# Substitutions in a minibinder against inorganic pyrophosphatase

Target, inorganic pyrophosphatase: MVNLWSGIPPGDDPPDVVNAVIEVISRSRDKYEYNVEWEAFVLDRVIHSSVIFPVEYGFIPQTWYDDNDPLDIMVLSYEPLEVGCIIKVRPIGALVLEDEEGEDPKILSVPLKDPRFEGVHDLKDVHPHLLREIKEFFETYKRLEPRKWVKFKAWKDEKEAKEIIKYAIKLYNKNFRTKKKDY

Starting binder, 69 residues: DEEEEIRRKRYRLYVLKQRLRRKGFGKRIAAADADRPDEAASGFESPEDRALVREYLRLRKYLFEKDEQ

In silico complex, binder last:
């Protein structure tokens, strides 16, 4: 059994091609989270608001970020995915939020192997209303939960998103990789 | 050695963060004053929760100080 956070590479060609480990599927209120200690998916919670995730959602393995969690990733998909699946994706942008733990970037990506996304390379190639739906969801879905705030900071383009990915891989390697694990 | 010990502590911190978030304490530990771990932990009811919060906050402070070096 392999740890999906530390035992799976961040991608075949990061930051251009990365792996996404799916925790929450599109149209679900079930917020699963990968438990690194148990090496299993655990239902973190059912969302308190009457809303559903607009995207497939999870993390990039072997990443770390300033909020002391792995880097989050969203995947646009026509087909439903499954919790715990690994999908190869191309980053096209990032939604950057801030909350009580600090800056919280969420990479937006498309499937590498779905030809329906071959023309989608950056935020400008995504319908503007879909970007508004994604932003509105993440700003509001915790509204009925006891918390202080979530603030929108920016949408970042493909180039900026790839810099975030490179930073998160580097931070993981600094904090968690031993030299022997390279093999 | 010291470098490997620090790596084990970073992993332990992540494990503790996940355990405390599952208990519903995510916001409280994020807001807690790591300079006063015993005081911050005293607000939790069970002895087991107080011990976990104390360990988490002490590790967070220790690792923050190591990162500043």
């Amino acid at each position: 059994m392999v740890n999906l956070w530390s035992g799976i590479p961040p991608g075949d060609d990061p930051p251009d091609v990365v792996n996404a480990v799916i925790e929450v599927i599109s149209r679900s209120r079930d917020k699963y989270e990968y438990n690194v200690e148990w090496e299993a998916f655990v239902l973190d919670r059912v969302i308190h608001s009457s809303v559903i995730f607009p995207v497939e959602y999870g993390f990039i393995p072997q990443t770390w970020y300033d909020d002391n969690d792995p880097l989050d990733i969203m995947v646009l998909s026509y087909e439903p995915l499954e919790v715990g699946c690994i999908i190869k994706v191309r980053p096209i942008g990032a939604l950057v939020l801030e909350d009580e733990e600090g800056e919280d970037p969420k990479i937006l990506s498309v499937p590498l192997k779905d030809p329906r996304f071959e023309g989608v390379h950056d935020l400008k190639d995504v319908h503007p209303h879909l970007l508004r739906e994604i932003k509105e969801f993440f700003e509001t879905y915790k509204r009925l939960e006891p918390r202080k705030w979530v603030k929108f900071k920016a949408w970042k383009d493909e180039k900026e998103a790839k810099e975030i990915i490179k930073y998160a891989i580097k931070l993981y390697n600094k904090n968690f990789r031993t030299k022997k694990k390279d093999y | 050695d010291e470098e490997e010990e620090i790596r084990r502590k970073r992993y332990r911190l992540y494990v503790l963060k996940q355990r405390l978030r599952r208990k519903g304490f995510g916001k409280r530990i994020a807001a807690a004053d790591a300079d006063r771990p015993d005081e911050a932990a005293s607000g939790f009811e069970s002895p087991e929760d107080r011990a976990l919060v104390r360990e988490y906050l002490r590790l967070r402070k220790y690792l923050f100080e190591k990162d500043e070096q």

The site consists largely of loops, with some strand and helix. It includes a hydrophobic patch (target Trp5, Val36, Trp64 and Pro70), an acidic region around target Asp69 and Glu101, and a helix end at target Asn175 and Phe176. The binder lays its first helix across these features, while its second helix reaches the target loop carrying Arg147. All structures and effects here come from comparing computed models, and none is measured.

## Mutant 1: Y14M

Binder Tyr14, in the first helix, rests against all four residues of the hydrophobic patch. With methionine here, the mutant scores below the starting design, which remains the incumbent. The binder cannot be placed reliably, so new contacts are unknown. A flexible chain may be a poor replacement for a broad, rigid ring.

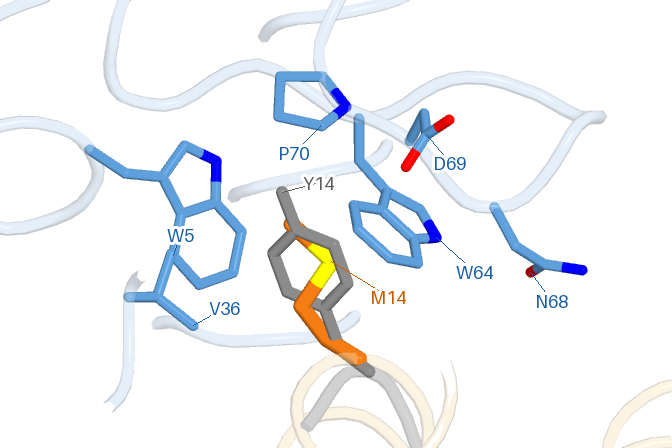
Y14M beside target Trp5, Val36, Trp64 and Pro70, with the old side chain in gray, the new one in orange and target residues in blue. Only one of the repeated predictions is pictured each time, with dashes for its possible hydrogen bonds; the text goes by what most predictions agree on, which may be fewer bonds.

## Mutant 2: Q18I

One turn along the helix, binder Gln18 hydrogen-bonds to the backbone of target Tyr34 and Val36. Isoleucine is predicted to destabilize the complex severely. No dependable binding arrangement emerges, but isoleucine has no amide and would presumably leave those backbone groups without a partner.

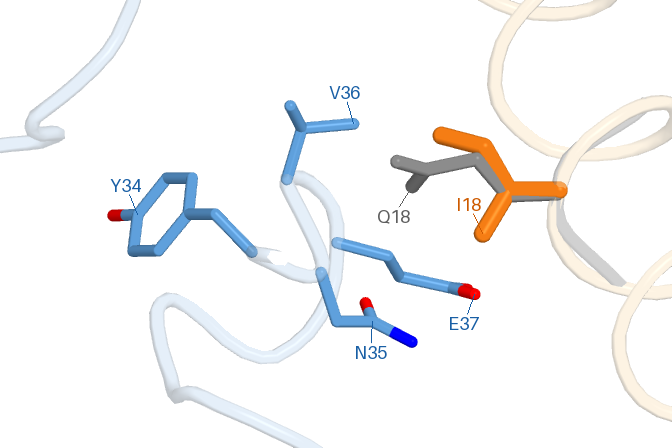
Q18I, overlaid on the incumbent's pose, with target Tyr34 through Glu37.

## Mutant 3: Q18L

Leucine, which branches farther from the main chain, replaces the same backbone-binding Gln18. Predicted affinity is far lower than the incumbent's, and the docking is again uncertain. Leucine suits helices well, so lost hydrogen bonding is a likelier cause than a disturbed helix.

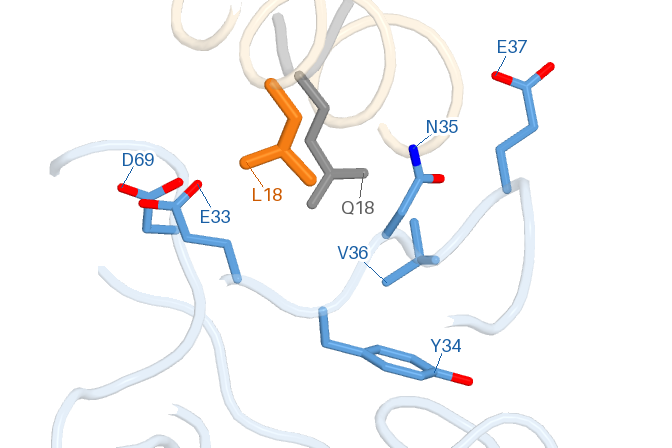
Q18L with target Glu33 through Glu37 and Asp69.

## Mutant 4: Q18F

An aromatic ring now takes the place of the Gln18 amide facing target Tyr34 and Val36. This mutant scores far below the incumbent and yields no trustworthy pose. Three differently shaped hydrophobic residues fare alike, suggesting that the position needs polarity.

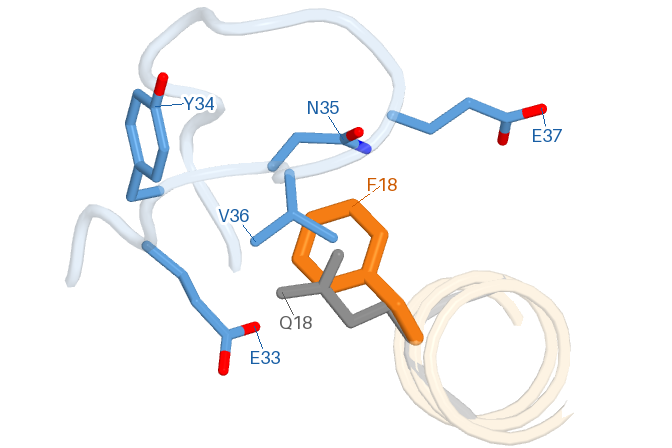
Q18F, superimposed on the incumbent's pose, near target Glu33 through Glu37.

## Mutant 5: Y14L

Leucine replaces binder Tyr14 on the hydrophobic patch. The substitution is predicted to be harmful. Leu14 still touches target Trp5, Val36 and Trp64 but misses Pro70. Binder Arg10 gains a hydrogen bond to target Asn175, and binder Leu13 meets target Asn68, yet these apparently cannot make up for reduced coverage of the patch.

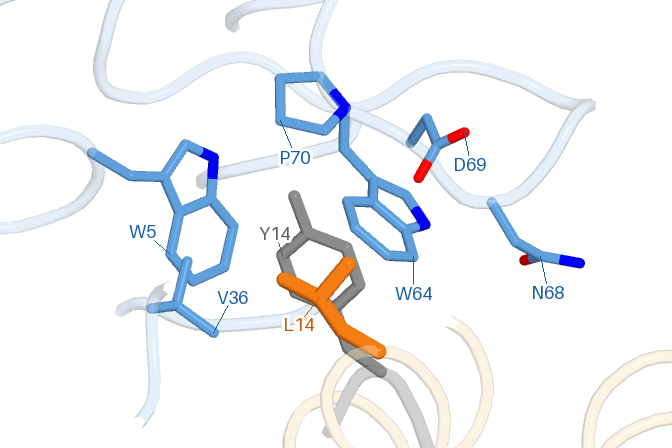
Y14L among target Trp5, Val36, Trp64 and Pro70.

## Mutant 6: K27D

Binder Lys27, in the second helix, lies against target Arg147 and hydrogen-bonds to its backbone. Aspartate is predicted to stabilize the complex, and K27D is carried forward. Asp27 loses the hydrogen bond but touches target Arg147 and Glu100. Removing a positive charge near target Arg147 and Lys148 may help, although Glu100 is an awkward neighbor for an acid.

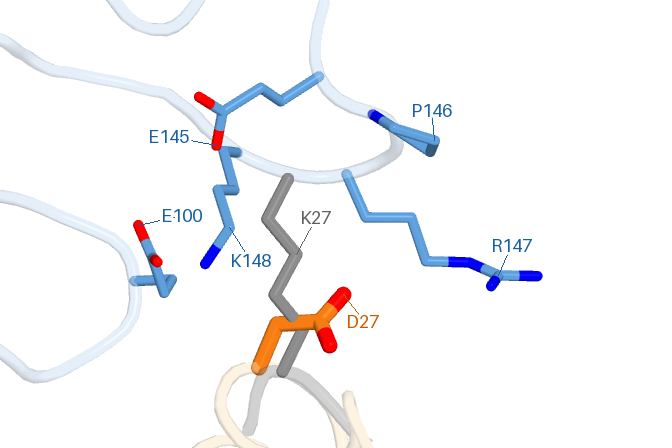
K27D with target Glu100, Arg147 and Lys148.

## Mutant 7: R22Y

Binder Arg22, in the first helix, leans on target Trp38. The tyrosine mutant scores above the incumbent and replaces it. Tyr22 contacts both Trp38 and Val42 of the target, and binder Gln18 adds a hydrogen bond to target Glu33. An aromatic ring probably matches this nonpolar surface better than a charged side chain does.

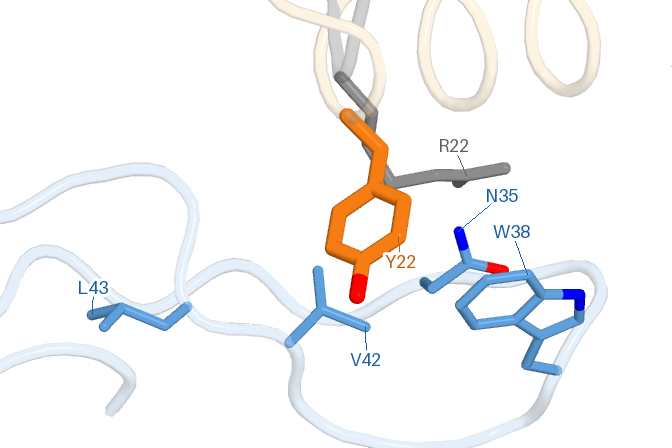
R22Y beside target Asn35, Trp38, Val42 and Leu43.

## Mutant 8: K17H

Binder Lys17 forms salt bridges with target Asp69 and Glu101 and hydrogen bonds to the backbone of Asp67 and Asn68. Histidine leaves predicted affinity about the same, and the incumbent stays. His17 makes no persistent contact. Binder Arg21 trades its bridge to target Asp69 for one to Asp44, while binder Tyr11 and Gln18 lose touch with target Val36 and Glu33, respectively. The contacts do not explain why so much loss is tolerated.

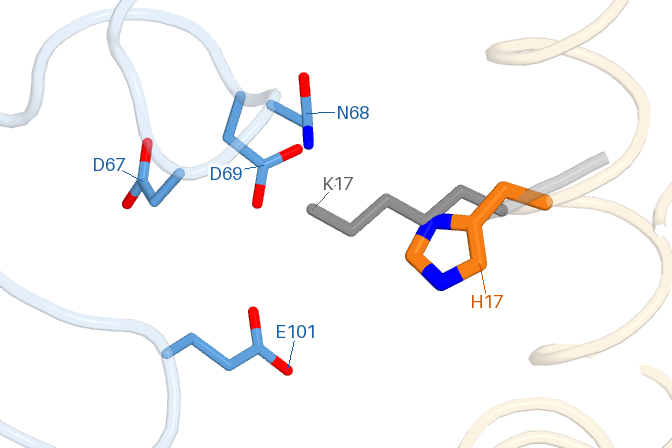
K17H with target Asp67, Asn68, Asp69 and Glu101.

## Mutant 9: Y14F

This substitution removes only the hydroxyl from binder Tyr14 on the hydrophobic patch. It is predicted to be harmless, though it brings no gain and is not kept. Phe14 retains all four partners, including target Pro70, while binder Tyr11 slips off target Val36. The ring therefore seems to matter more than its hydroxyl.

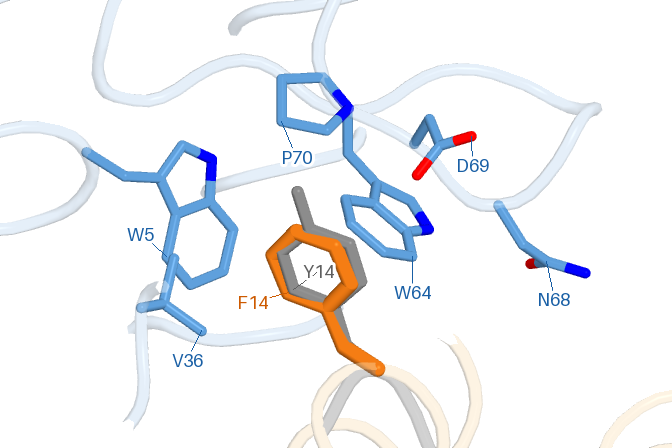
Y14F against target Trp5, Val36, Trp64 and Pro70.

## Mutant 10: Q18N

In the incumbent, binder Gln18 hydrogen-bonds to target Glu33 and the backbone of Tyr34 and Val36. The shorter asparagine scores about level and is not adopted. Asn18 keeps the bonds to Glu33 and Val36, loses Tyr34 and touches target Asn35; elsewhere, binder Glu3 meets target Lys179. Set against the hydrophobic substitutions, this points to the amide as the key feature, with some freedom in length.

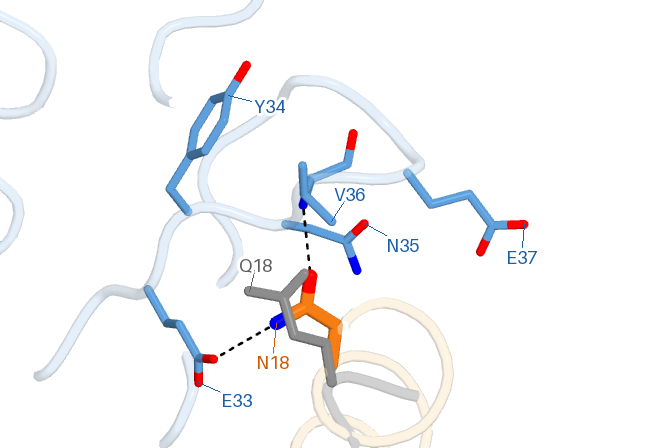
Q18N alongside target Glu33 through Glu37.

## Mutant 11: Y11W and R21H

Binder Tyr11 sits on target Trp5 and Val36, and binder Arg21 forms salt bridges with target Glu33, Asp69 and Glu101. Together the substitutions are predicted to destabilize the complex, and neither is retained. Trp11 keeps both partners. His21 gives up the bridges for packing and a hydrogen bond with target Asp44, and binder Gln18 loses its bond to Glu33. Lost charge pairing is a plausible cause, but the two substitutions are not tested separately.

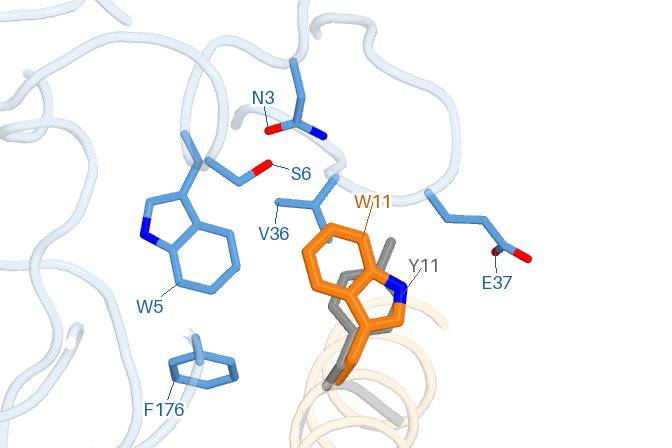
Y11W near target Trp5, Val36 and Phe176.

## Mutant 12: Y14I

Isoleucine replaces the binder Tyr14 ring that spans the hydrophobic patch. Predicted affinity is lower than the incumbent's. Like leucine, Ile14 reaches target Trp5, Val36 and Trp64 but not Pro70. Binder Tyr11 also leaves Trp5 and Val36, and binder Gln18 gains packing against Val36 while losing its bond to target Glu33. Hydrophobicity alone appears insufficient at position 14.

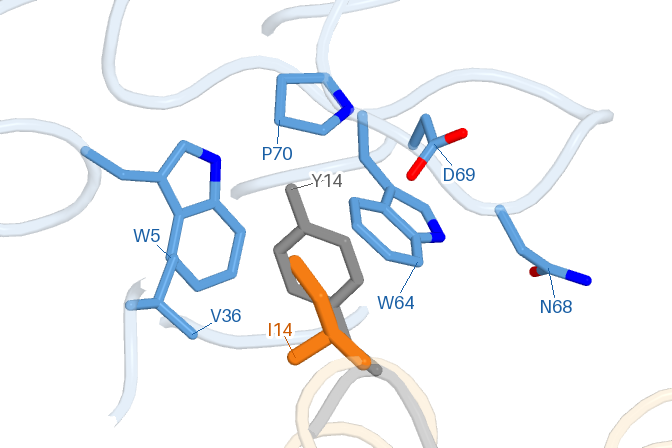
Y14I with target Trp5, Val36, Trp64 and Pro70.

## Mutant 13: R7N and V15R

Binder Arg7 stretches along target Asn175 through Thr178, and binder Val15 touches target Glu37. The double mutant scores below the incumbent. Asn7 touches Asn175 and hydrogen-bonds to the backbone of target Arg177, but loses Phe176 and Thr178. Arg15 adds a salt bridge to Glu37, and binder Arg10 bonds to Asn175. The lost packing may outweigh these polar gains, though neither substitution can be blamed alone.

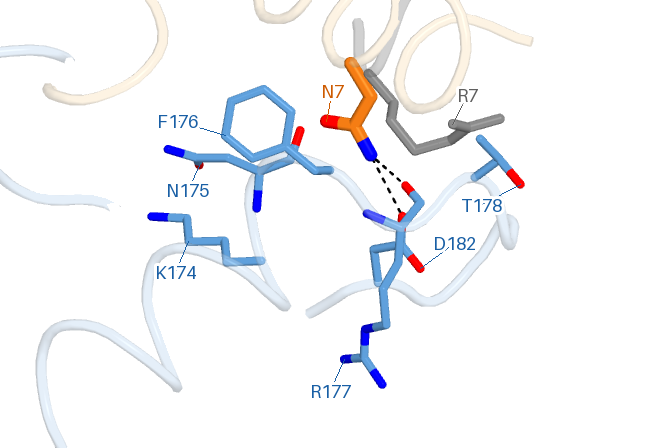
R7N beside target Asn175, Phe176, Arg177 and Thr178.

## Mutant 14: V15N

Binder Val15, next to target Glu37, becomes asparagine. The predicted effect is neutral, so valine stays. Asn15 keeps the Glu37 contact, and binder Tyr11 exchanges target Val36 for Phe176. Position 15 does not seem to require a hydrophobic side chain.

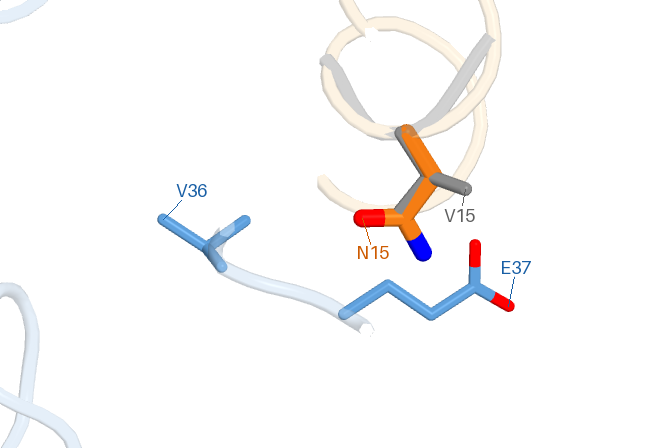
V15N next to target Val36 and Glu37.

## Mutant 15: L13M and D27S

Binder Leu13 has no consistent target contact. Binder Asp27 touches target Arg147 and Lys148, forming a salt bridge with the latter, but lies close to the like charge of target Glu100. The pair is predicted to be helpful, and both substitutions are kept. Met13 reaches target Asn68, and Ser27 retains only Arg147. Binder Arg10 gains a hydrogen bond to target Asn175, and binder Tyr14 gains contact with target Asp69. Added packing and relief of repulsion could each contribute, but their shares are unresolved.

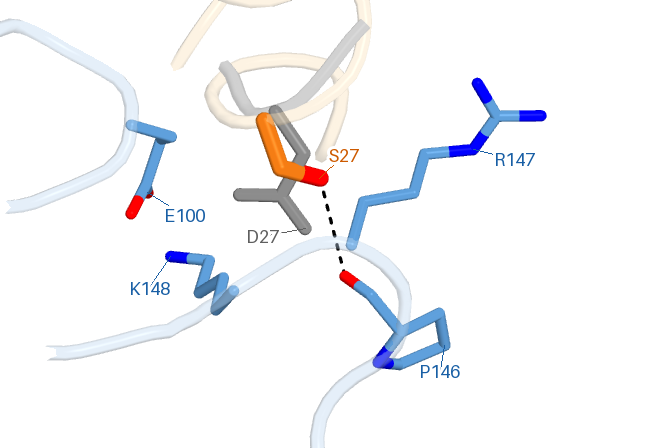
D27S with target Glu100, Pro146, Arg147 and Lys148.

## The final design and what the target wants

Mutant 15 is the best design, differing from the start by L13M, R22Y and K27S. It scores far above the starting binder, and its interface is predicted with confidence.

Final binder: DEEEEIRRKRYRMYVLKQRLRYKGFGSRIAAADADRPDEAASGFESPEDRALVREYLRLRKYLFEKDEQ

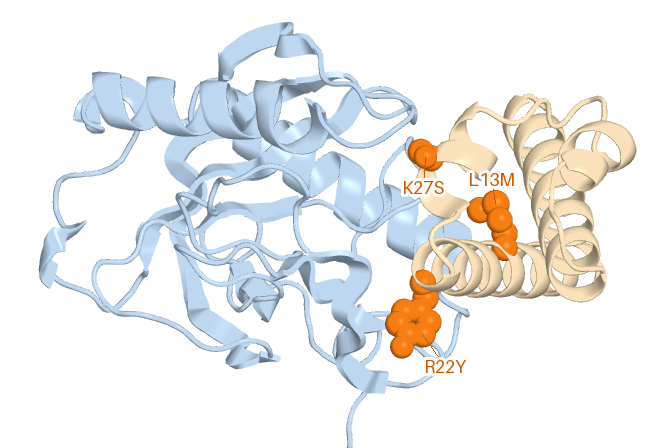
The final complex, with the target in pale blue, the binder in pale orange and side chains that differ from the start as orange spheres.

The predictions favor an interface carried by the binder's first helix, most clearly at positions 14 and 18. Position 14 calls for an aromatic ring, tyrosine or phenylalanine, that covers the hydrophobic patch out to target Pro70. Position 18 calls for an amide, glutamine or asparagine, that can bond to the target backbone around Val36. Tyrosine is preferred to arginine at position 22, against target Trp38 and Val42.

With less certainty, because the evidence comes from paired substitutions, the models favor binder Arg7 along target Phe176, binder Arg21 among the target's acids, methionine at 13, and a small neutral residue at 27, where the target presents both charges. Asparagine at 15 and histidine at 17 are tolerated without predicted benefit. The choices to avoid are nonaromatic side chains at 14 and, above all, hydrophobic ones at 18.